Scientist: The target is Skp, an outer membrane chaperone from Cupriavidus: MKTSTPLLKSLTAAGLAAVALCATAPAQAQPARIAAVNSERLLRDSQPAKRAQNKLAQEFDKRDRELQGMARKNRALAAQLDTDAGALSDAEWQRRQHEVAEMDRELQRKQQAFREDLQRRHNEELARLAKRANRVIRQLAEQRGYDLVIQEAVYVNPRIDITEDVMKALNASSE

The starting minibinder is: SEEEVIARLRRELEEAEAEFEKVINDPDGLEELEEDVYDLAFEAFNMPTLEGFRALKKFEELINKIEERREELAA

Predicted starting complex, target first:
């Protein structure tokens, strides 16, 4: 049960010699290939970005129209109550005041839910766009042999700016 | 501040709507205006608030009108 196999030593020696010759292949120093991308421009001008903006506008349009309708109704009821105050019994005035307050609270709850949903959907759309852009950037970097792609710099030489190439690829990609 | 940005976006919308009427028969003017309105829509899109959303919706409506008119002129 404790025998070591000396055969591994002879096979390893032959294999290492072949690997050593491959490992000594000349390493010619090449400058790092760096590219730059203007991510803000991708998020503003790309067709997927424009579609995301339109999609969000359409997605929330009905809820916004409903909120505007509720706000108009609340304003009209409050104004009517103020106009009629002298003509109403105390009991009728209090019932209408309570109704207006309930409608205001309901409107405020719905406006808050709308803002929360809008923020979430905005963040989801930005994350989707970023993921899609990163995938396109990685594909271009692999195809062209870029070692690094940066997206924020004080100065970018136009020679290394690949924003237009990324834009074209992003616009051509399927959803 | 947010209130100042929203007030500016509302003024820009009114100006863009007026410009649309001025360039309604000018394909190059319509193309330039559409790009300007997309920039404004981007600002509104990055304000995920009730007022920012309402600005975005109005800019998108204007973009749709400009695109429809450009198609009419190209036919």
């Amino acid at each position: 049960m404790k025998t070591s196999t000396p055969l591994l030593k002879s096979l390893t020696a032959a294999g290492l010699a072949a690997v050593a010759l491959c490992a000594t292949a000349p390493a010619q120093a090449q400058p790092a290939r760096i590219a730059a991308v203007n991510s803000e421009r991708l998020l503003r001008d790309s067709q997927p970005a424009k579609r995301a903006q339109n999609k969000l506008a359409q997605e929330f349009d009905k809820r916004d129209r409903e909120l505007q309708g509720m706000a108009r109704k609340n304003r009209a009821l409050a104004a009517q109550l103020d106009t009629d105050a002298g003509a109403l019994s105390d009991a009728e005035w209090q019932r209408r005041q309570h109704e207006v307050a309930e409608m205001d609270r309901e409107l405020q709850r719905k406006q808050q839910a709308f803002r929360e949903d809008l923020q979430r959907r905005h963040n989801e759309e930005l994350a989707r766009l970023a993921k899609r852009a990163n995938r396109v950037i990685r594909q271009l970097a692999e195809q062209r042999g870029y070692d690094l792609v940066i997206q924020e710099a004080v100065y970018v030489n136009p020679r290394i700016d690949i924003t237009e190439d990324v834009m074209k690829a992003l616009n051509a990609s399927s959803e | 501040s947010e209130e100042e940005v929203i007030a500016r976006l509302r003024r820009e919308l009114e100006e863009a709507e007026a410009e649309f009427e001025k360039v309604i028969n000018d394909p190059d003017g319509l193309e330039e205006l559409e790009e300007d309105v997309y920039d404004l829509a981007f600002e509104a899109f990055n304000m995920p608030t009730l007022e920012g959303f309402r600005a975005l919706k109005k800019f998108e409506e204007l973009i749709n009108k400009i695109e429809e008119r450009r198609e009419e002129l190209a036919a």

How does it sit?

Colleague: Its second and third helices and their connecting loop lie against Skp's helices, with hydrophobic side chains flanked by charged ones. Every structure and binding outcome here is computed, with nothing measured.

Scientist: Binder Tyr38 rests on target Lys50, and binder Leu56 on target Ala57. Does changing tyrosine 38 to phenylalanine and leucine 56 to proline make a better binder?

Colleague: No, a far worse one is predicted, with no reliable placement. Proline probably disrupts the third helix, though the two effects aren't separated.

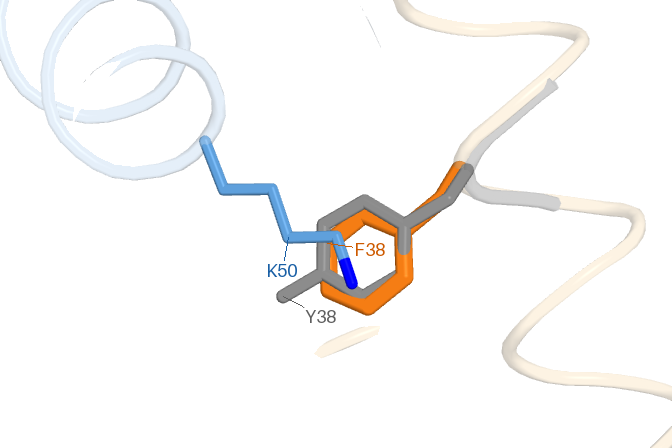
Tyrosine 38 to phenylalanine, overlaid on the parent's pose near target Lys50, with the old side chain gray, the new orange and target residues blue. Throughout, dashed lines are the polar contacts of just the one model drawn; the description keeps to bonds found in a majority of the models.

Scientist: Rate leucine 56 to valine alone, at that Ala57 contact: helps, hurts, or neutral?

Colleague: Hurts, in the prediction, and the pose becomes uncertain. Valine is shorter and branches beside the backbone, which may suit this helix less.

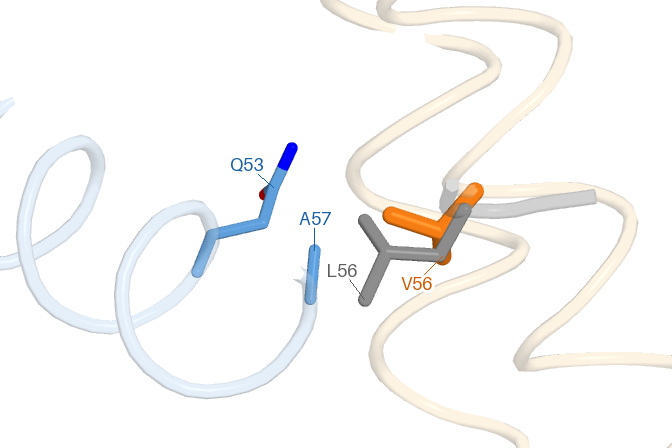
Leucine 56 to valine, near target Gln53 and Ala57.

Scientist: Binder Lys57 forms salt bridges with target Asp61 and Asp64. I'm worried lysine 57 to glutamine, with leucine 56 to isoleucine, might wreck binding. Should I be?

Colleague: Yes, binding is predicted to worsen, and no dependable pose emerges. Isoleucine branches like valine, and glutamine removes a charge; either could matter.

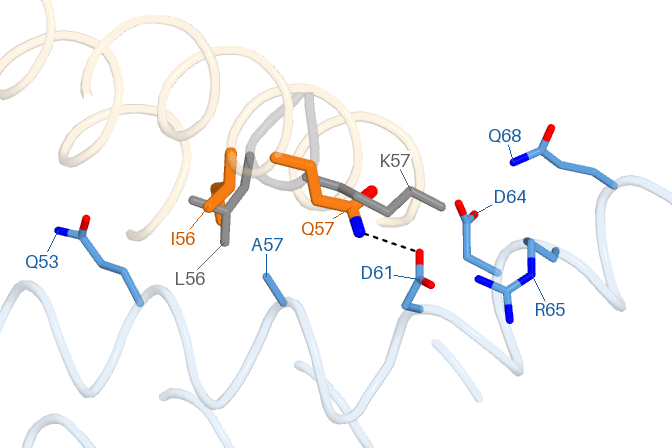
Lysine 57 to glutamine and leucine 56 to isoleucine, near target Ala57, Asp61 and Asp64.

Scientist: Binder Leu50 touches target Phe114. Would leucine 50 to isoleucine bind weaker than the parent, or stronger?

Colleague: Much stronger, by prediction, so this candidate becomes the parent. Ile50 keeps Phe114 and adds target Gln111 and Arg115, while binder Lys57 gains packing against Asp64. Isoleucine's shape apparently fits this patch better.

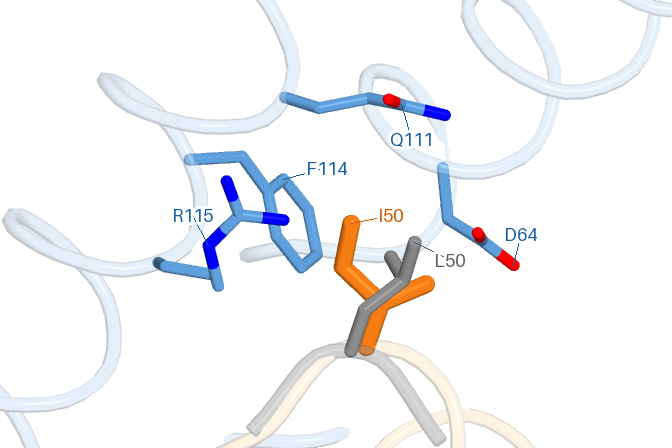
Leucine 50 to isoleucine, near target Gln111, Phe114 and Arg115.

Scientist: Binder Phe45 nestles among target Gln53, Leu56, His122 and Leu126; binder Glu60 hydrogen-bonds to target Asn54. Would phenylalanine 45 to tyrosine with glutamate 60 to aspartate outcompete the parent?

Colleague: No, it's expected to lose. Tyr45 keeps a backbone hydrogen bond to His122 but loses Leu126, and Asp60 bonds to Gln53 instead. The added hydroxyl may be unwelcome beside Leu126.

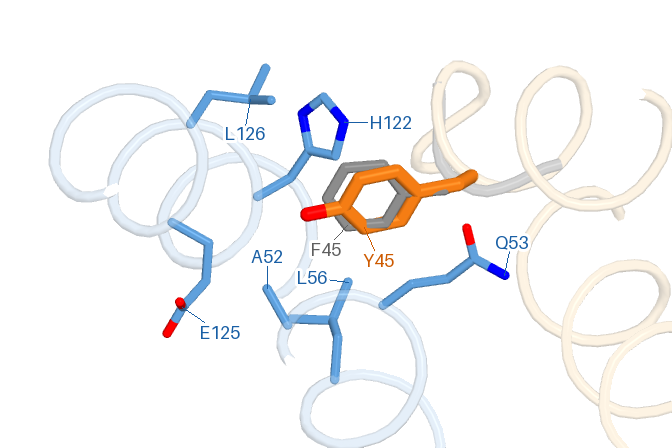
Phenylalanine 45 to tyrosine, near target Gln53, Leu56, His122 and Leu126.

Scientist: Binder Ala41 grazes target Gln53. Does alanine 41 to glutamate, with tyrosine 38 to alanine at the Lys50 contact, improve the binder?

Colleague: No, it's predicted to be far worse. Ala38 holds no steady contact, Glu41 only brushes target Gln53 and Asn54, and Ile50 loses Arg115. Removing the aromatic ring plausibly costs packing that glutamate doesn't replace.

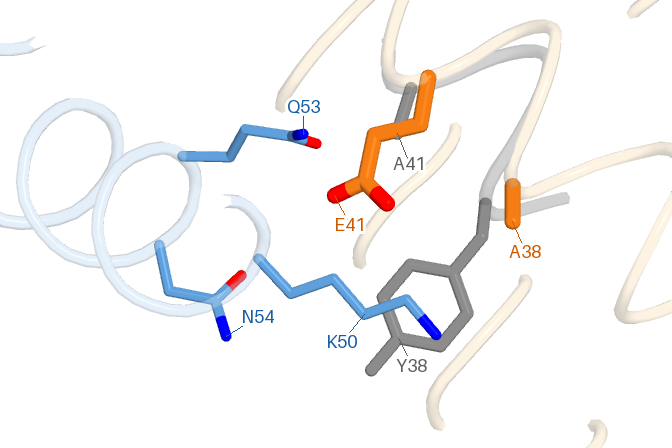
Tyrosine 38 to alanine and alanine 41 to glutamate, near target Lys50, Gln53 and Asn54.

Scientist: How would you rate phenylalanine 45 to tyrosine with isoleucine 50 to leucine, at the target's His122 and Phe114 patches?

Colleague: It hurts predicted binding. Tyr45 again misses Leu126, and Leu50 retains only Phe114. Undoing the earlier gain probably contributes, so tyrosine's own cost is unclear.

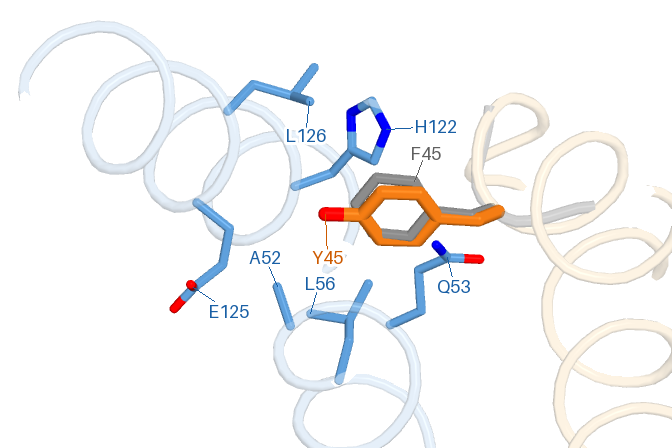
Phenylalanine 45 to tyrosine, beside target Leu56, His122 and Leu126.

Scientist: Should I worry about tyrosine 38 to tryptophan with phenylalanine 45 to leucine, replacing the rings against target Lys50 and His122?

Colleague: Yes, binding is predicted to weaken. Trp38 keeps Lys50, which gains a salt bridge from binder Glu35, but Leu45 loses Leu126 and the backbone bond to His122. Leucine may underfill that site.

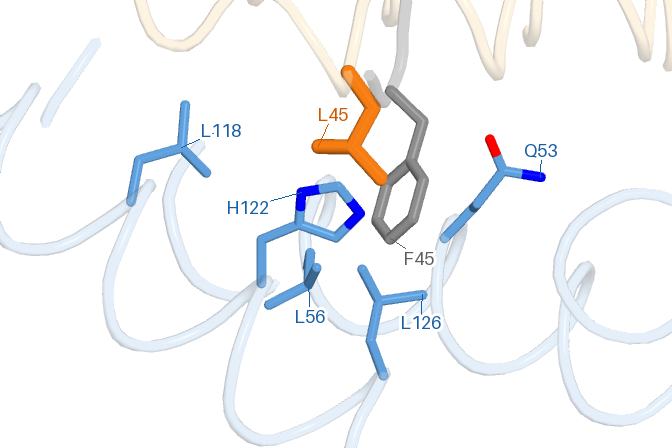
Phenylalanine 45 to leucine, near target Gln53, Leu56, His122 and Leu126.

Scientist: Back at the target's His122 and Phe114 patches, would phenylalanine 45 to methionine with isoleucine 50 to asparagine bind weaker or stronger?

Colleague: Much weaker, the prediction suggests, with no trustworthy pose. A flexible chain replacing a ring, and an amide replacing a hydrocarbon, could undermine both patches.

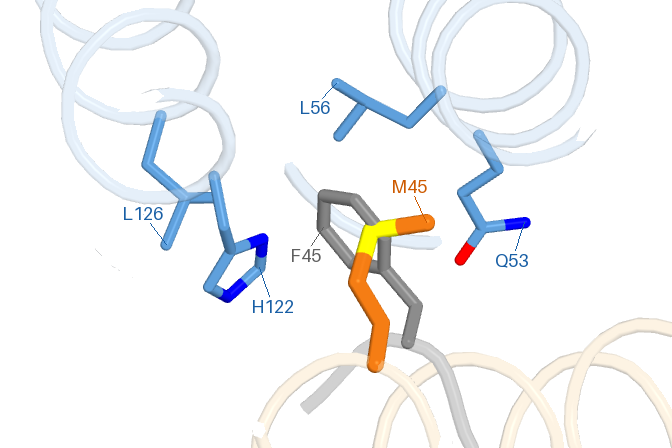
Phenylalanine 45 to methionine, near target Gln53, Leu56, His122 and Leu126.

Scientist: Binder Phe42 lies on target Leu43 and Arg44; binder Phe53 sits among target Ala57, Phe60, Asp61, Asp64, Phe114 and Leu118. Would phenylalanine 42 to glutamine with phenylalanine 53 to isoleucine outcompete the parent?

Colleague: No, it's expected to lose badly, and its placement is unresolved. Losing both rings probably strips away hydrophobic packing, though neither substitution is tested alone.

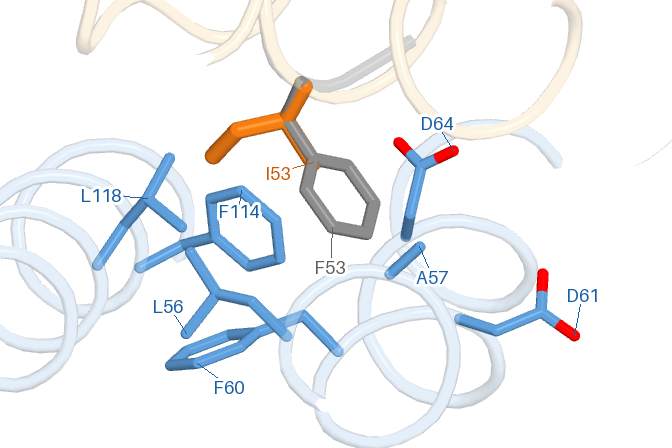
Phenylalanine 53 to isoleucine, overlaid on the parent's pose near target Phe60, Phe114 and Leu118.

Scientist: Binder Asp39 sits near the similarly charged target Asp45. Does aspartate 39 to tyrosine, with lysine 57 to asparagine at the salt bridges, make a better binder?

Colleague: No, a much worse one by prediction. Any relief of repulsion seems outweighed, but without a reliable pose the cause stays open.

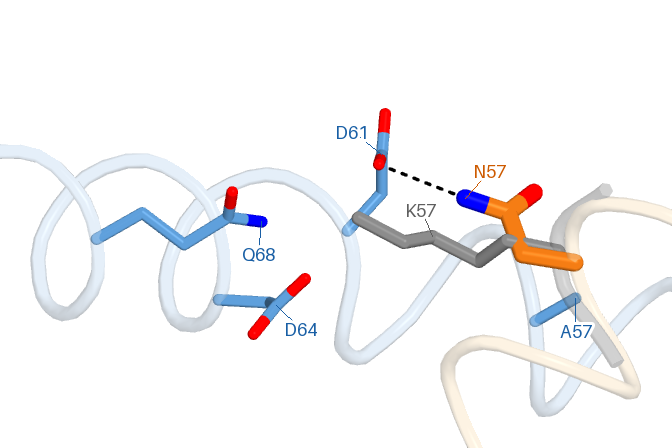
Lysine 57 to asparagine, near target Asp61 and Asp64.

Scientist: Beside those same target aspartates, rate aspartate 39 to asparagine with lysine 57 to aspartate.

Colleague: It hurts modelled binding severely, leaving no credible pose. Asp57 would face target Asp61 and Asp64, so repulsion is a reasonable suspect.

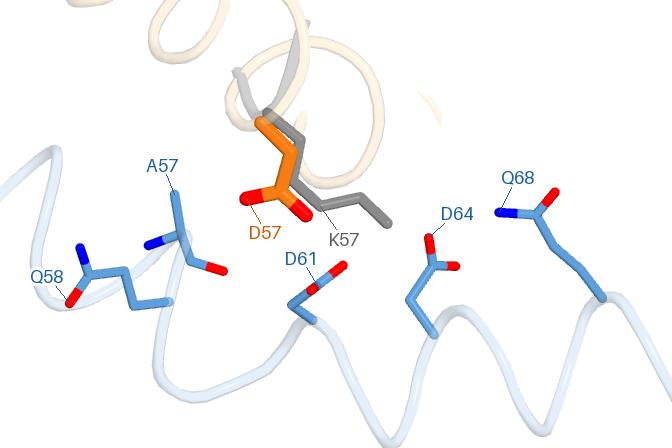
Lysine 57 to aspartate, overlaid on the parent's pose near target Asp61 and Asp64.

Scientist: Pro48, in the binder's loop, touches target Leu118, Gln119 and His122. Should proline 48 to glutamine worry me, paired with alanine 41 to histidine beside target Gln53?

Colleague: Yes, weaker binding is predicted. His41 hydrogen-bonds to Gln53, but Gln48 loses Leu118 and Glu60 loses its Asn54 bond. The loop may need a nonpolar side chain against Leu118.

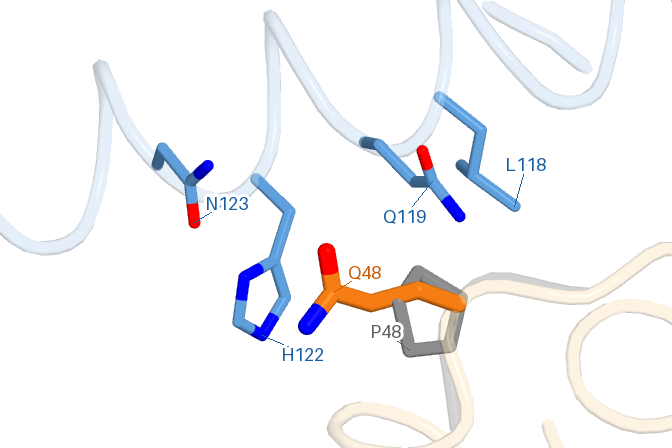
Proline 48 to glutamine, near target Leu118, Gln119 and His122.

Scientist: At that loop contact and target Lys50, would proline 48 to valine with tyrosine 38 to tryptophan bind weaker or stronger?

Colleague: Stronger, as modelled, and both substitutions carry forward. Each keeps its predecessor's partners. Glu60 gains a bond to Asn54's backbone, while some packing disappears, including Phe45 against Leu126. That contact therefore seems dispensable, and the contacts don't clearly explain the gain.

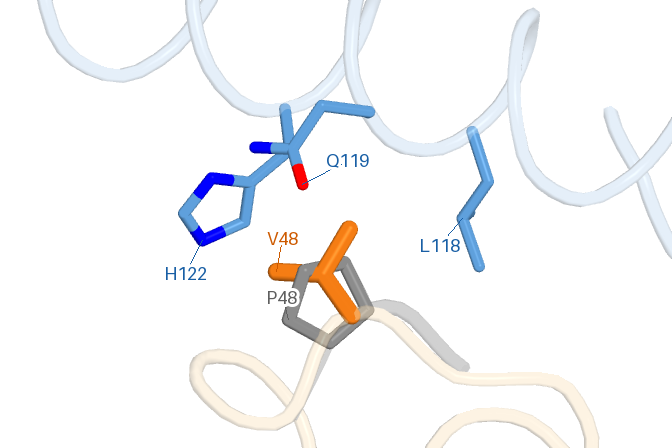
Proline 48 to valine, near target Leu118, Gln119 and His122.

Scientist: Would phenylalanine 42 to isoleucine, replacing the ring on target Leu43 and Arg44, outcompete this new parent?

Colleague: No, it's predicted to lose. Ile42 holds only Arg44, and Glu60's new backbone bond goes. Reaching Leu43 may take a longer side chain.

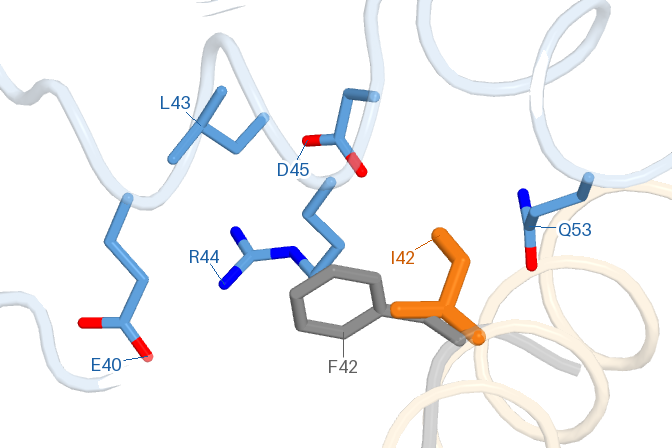
Phenylalanine 42 to isoleucine, near target Leu43 and Arg44.

Scientist: Binder Lys57 still bridges target Asp61 and Asp64. Does lysine 57 to isoleucine improve things?

Colleague: No, predicted binding is about the same, so the parent stays. Ile57 trades the salt bridges for contact with target Ala57. Hydrophobic packing may compensate, so charge loss alone needn't explain the earlier setbacks.

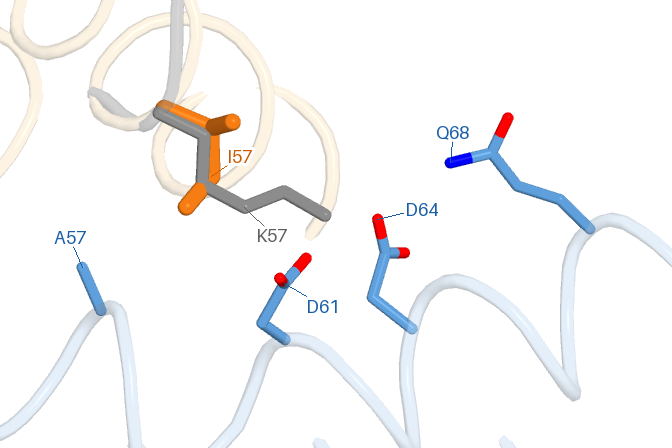
Lysine 57 to isoleucine, near target Ala57, Asp61 and Asp64.

Scientist: Rate phenylalanine 42 to tyrosine, on target Leu43 and Arg44, with glutamate 60 to leucine, where the binder hydrogen-bonds to target Asn54.

Colleague: It helps predicted binding, and this candidate becomes the parent. Tyr42 keeps the ring's partners and adds packing and a hydrogen bond with target Glu40. Leu60 rests against Asn54 without hydrogen bonds. The hydroxyl is a plausible contributor, but leucine may share the credit.

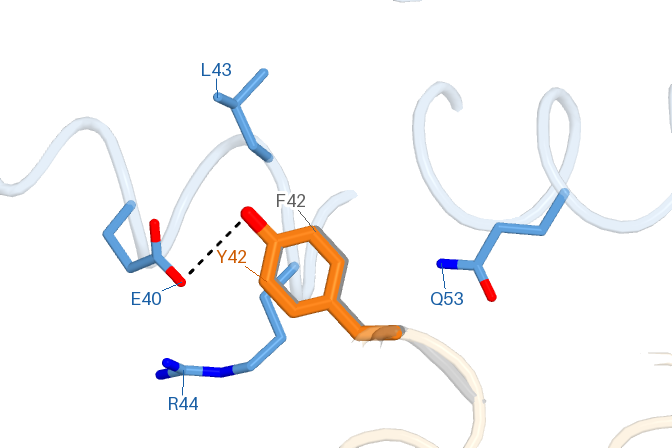
Phenylalanine 42 to tyrosine, near target Glu40, Leu43 and Arg44.

Scientist: Binder Phe45 touches target Gln53, Leu56 and His122, and Lys57 keeps its salt bridges. Might phenylalanine 45 to glutamate with lysine 57 to tyrosine wreck binding?

Colleague: Yes, it's predicted to fall sharply, with no convincing pose. Burying a charge against target Leu56 is probably costly, though tyrosine's part is unknown.

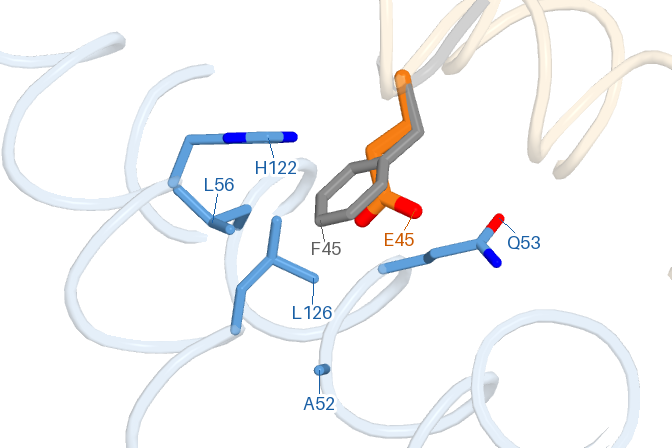
Phenylalanine 45 to glutamate, overlaid on the parent's pose near target Gln53, Leu56 and His122.

Scientist: Which design comes out best overall?

Colleague: The one carrying Trp38, Tyr42, Val48, Ile50 and Leu60. Its interface is confidently modelled, and its predicted binding is far better than the starting design's: SEEEVIARLRRELEEAEAEFEKVINDPDGLEELEEDVWDLAYEAFNMVTIEGFRALKKFLELINKIEERREELAA

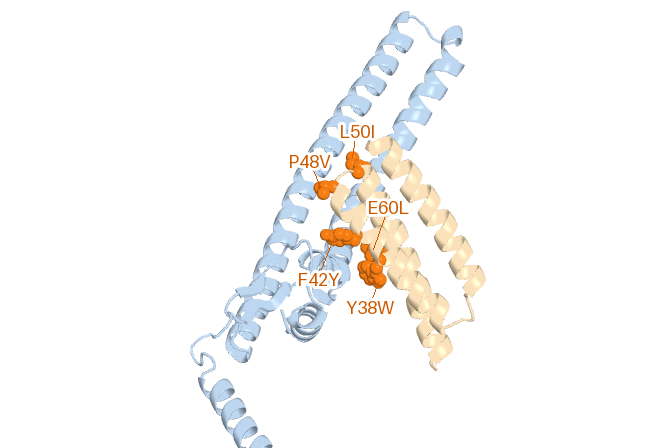
The final complex, with the target pale blue, the binder pale orange and side chains that differ from the start as orange spheres.

Scientist: So what does this target want from a binder?

Colleague: The predictions favor aromatics along the second helix: tryptophan at 38 against target Lys50, tyrosine at 42 against Glu40, Leu43 and Arg44, and phenylalanine at 45 against target Leu56 and His122. They favor a compact nonpolar residue at 48, Phe53 kept against target Phe60, Phe114 and Leu118, and isoleucine at 50, the only gain isolated to one substitution. Leucine suits binder positions 56 and 60, while 57 accepts lysine or isoleucine.

They disfavor proline or beta-branched residues at binder position 56, removing the aromatic rings, polar amides at 48 or 50, and negative charge at 45 or 57. Most of those warnings come from paired substitutions, so each position's share remains an inference.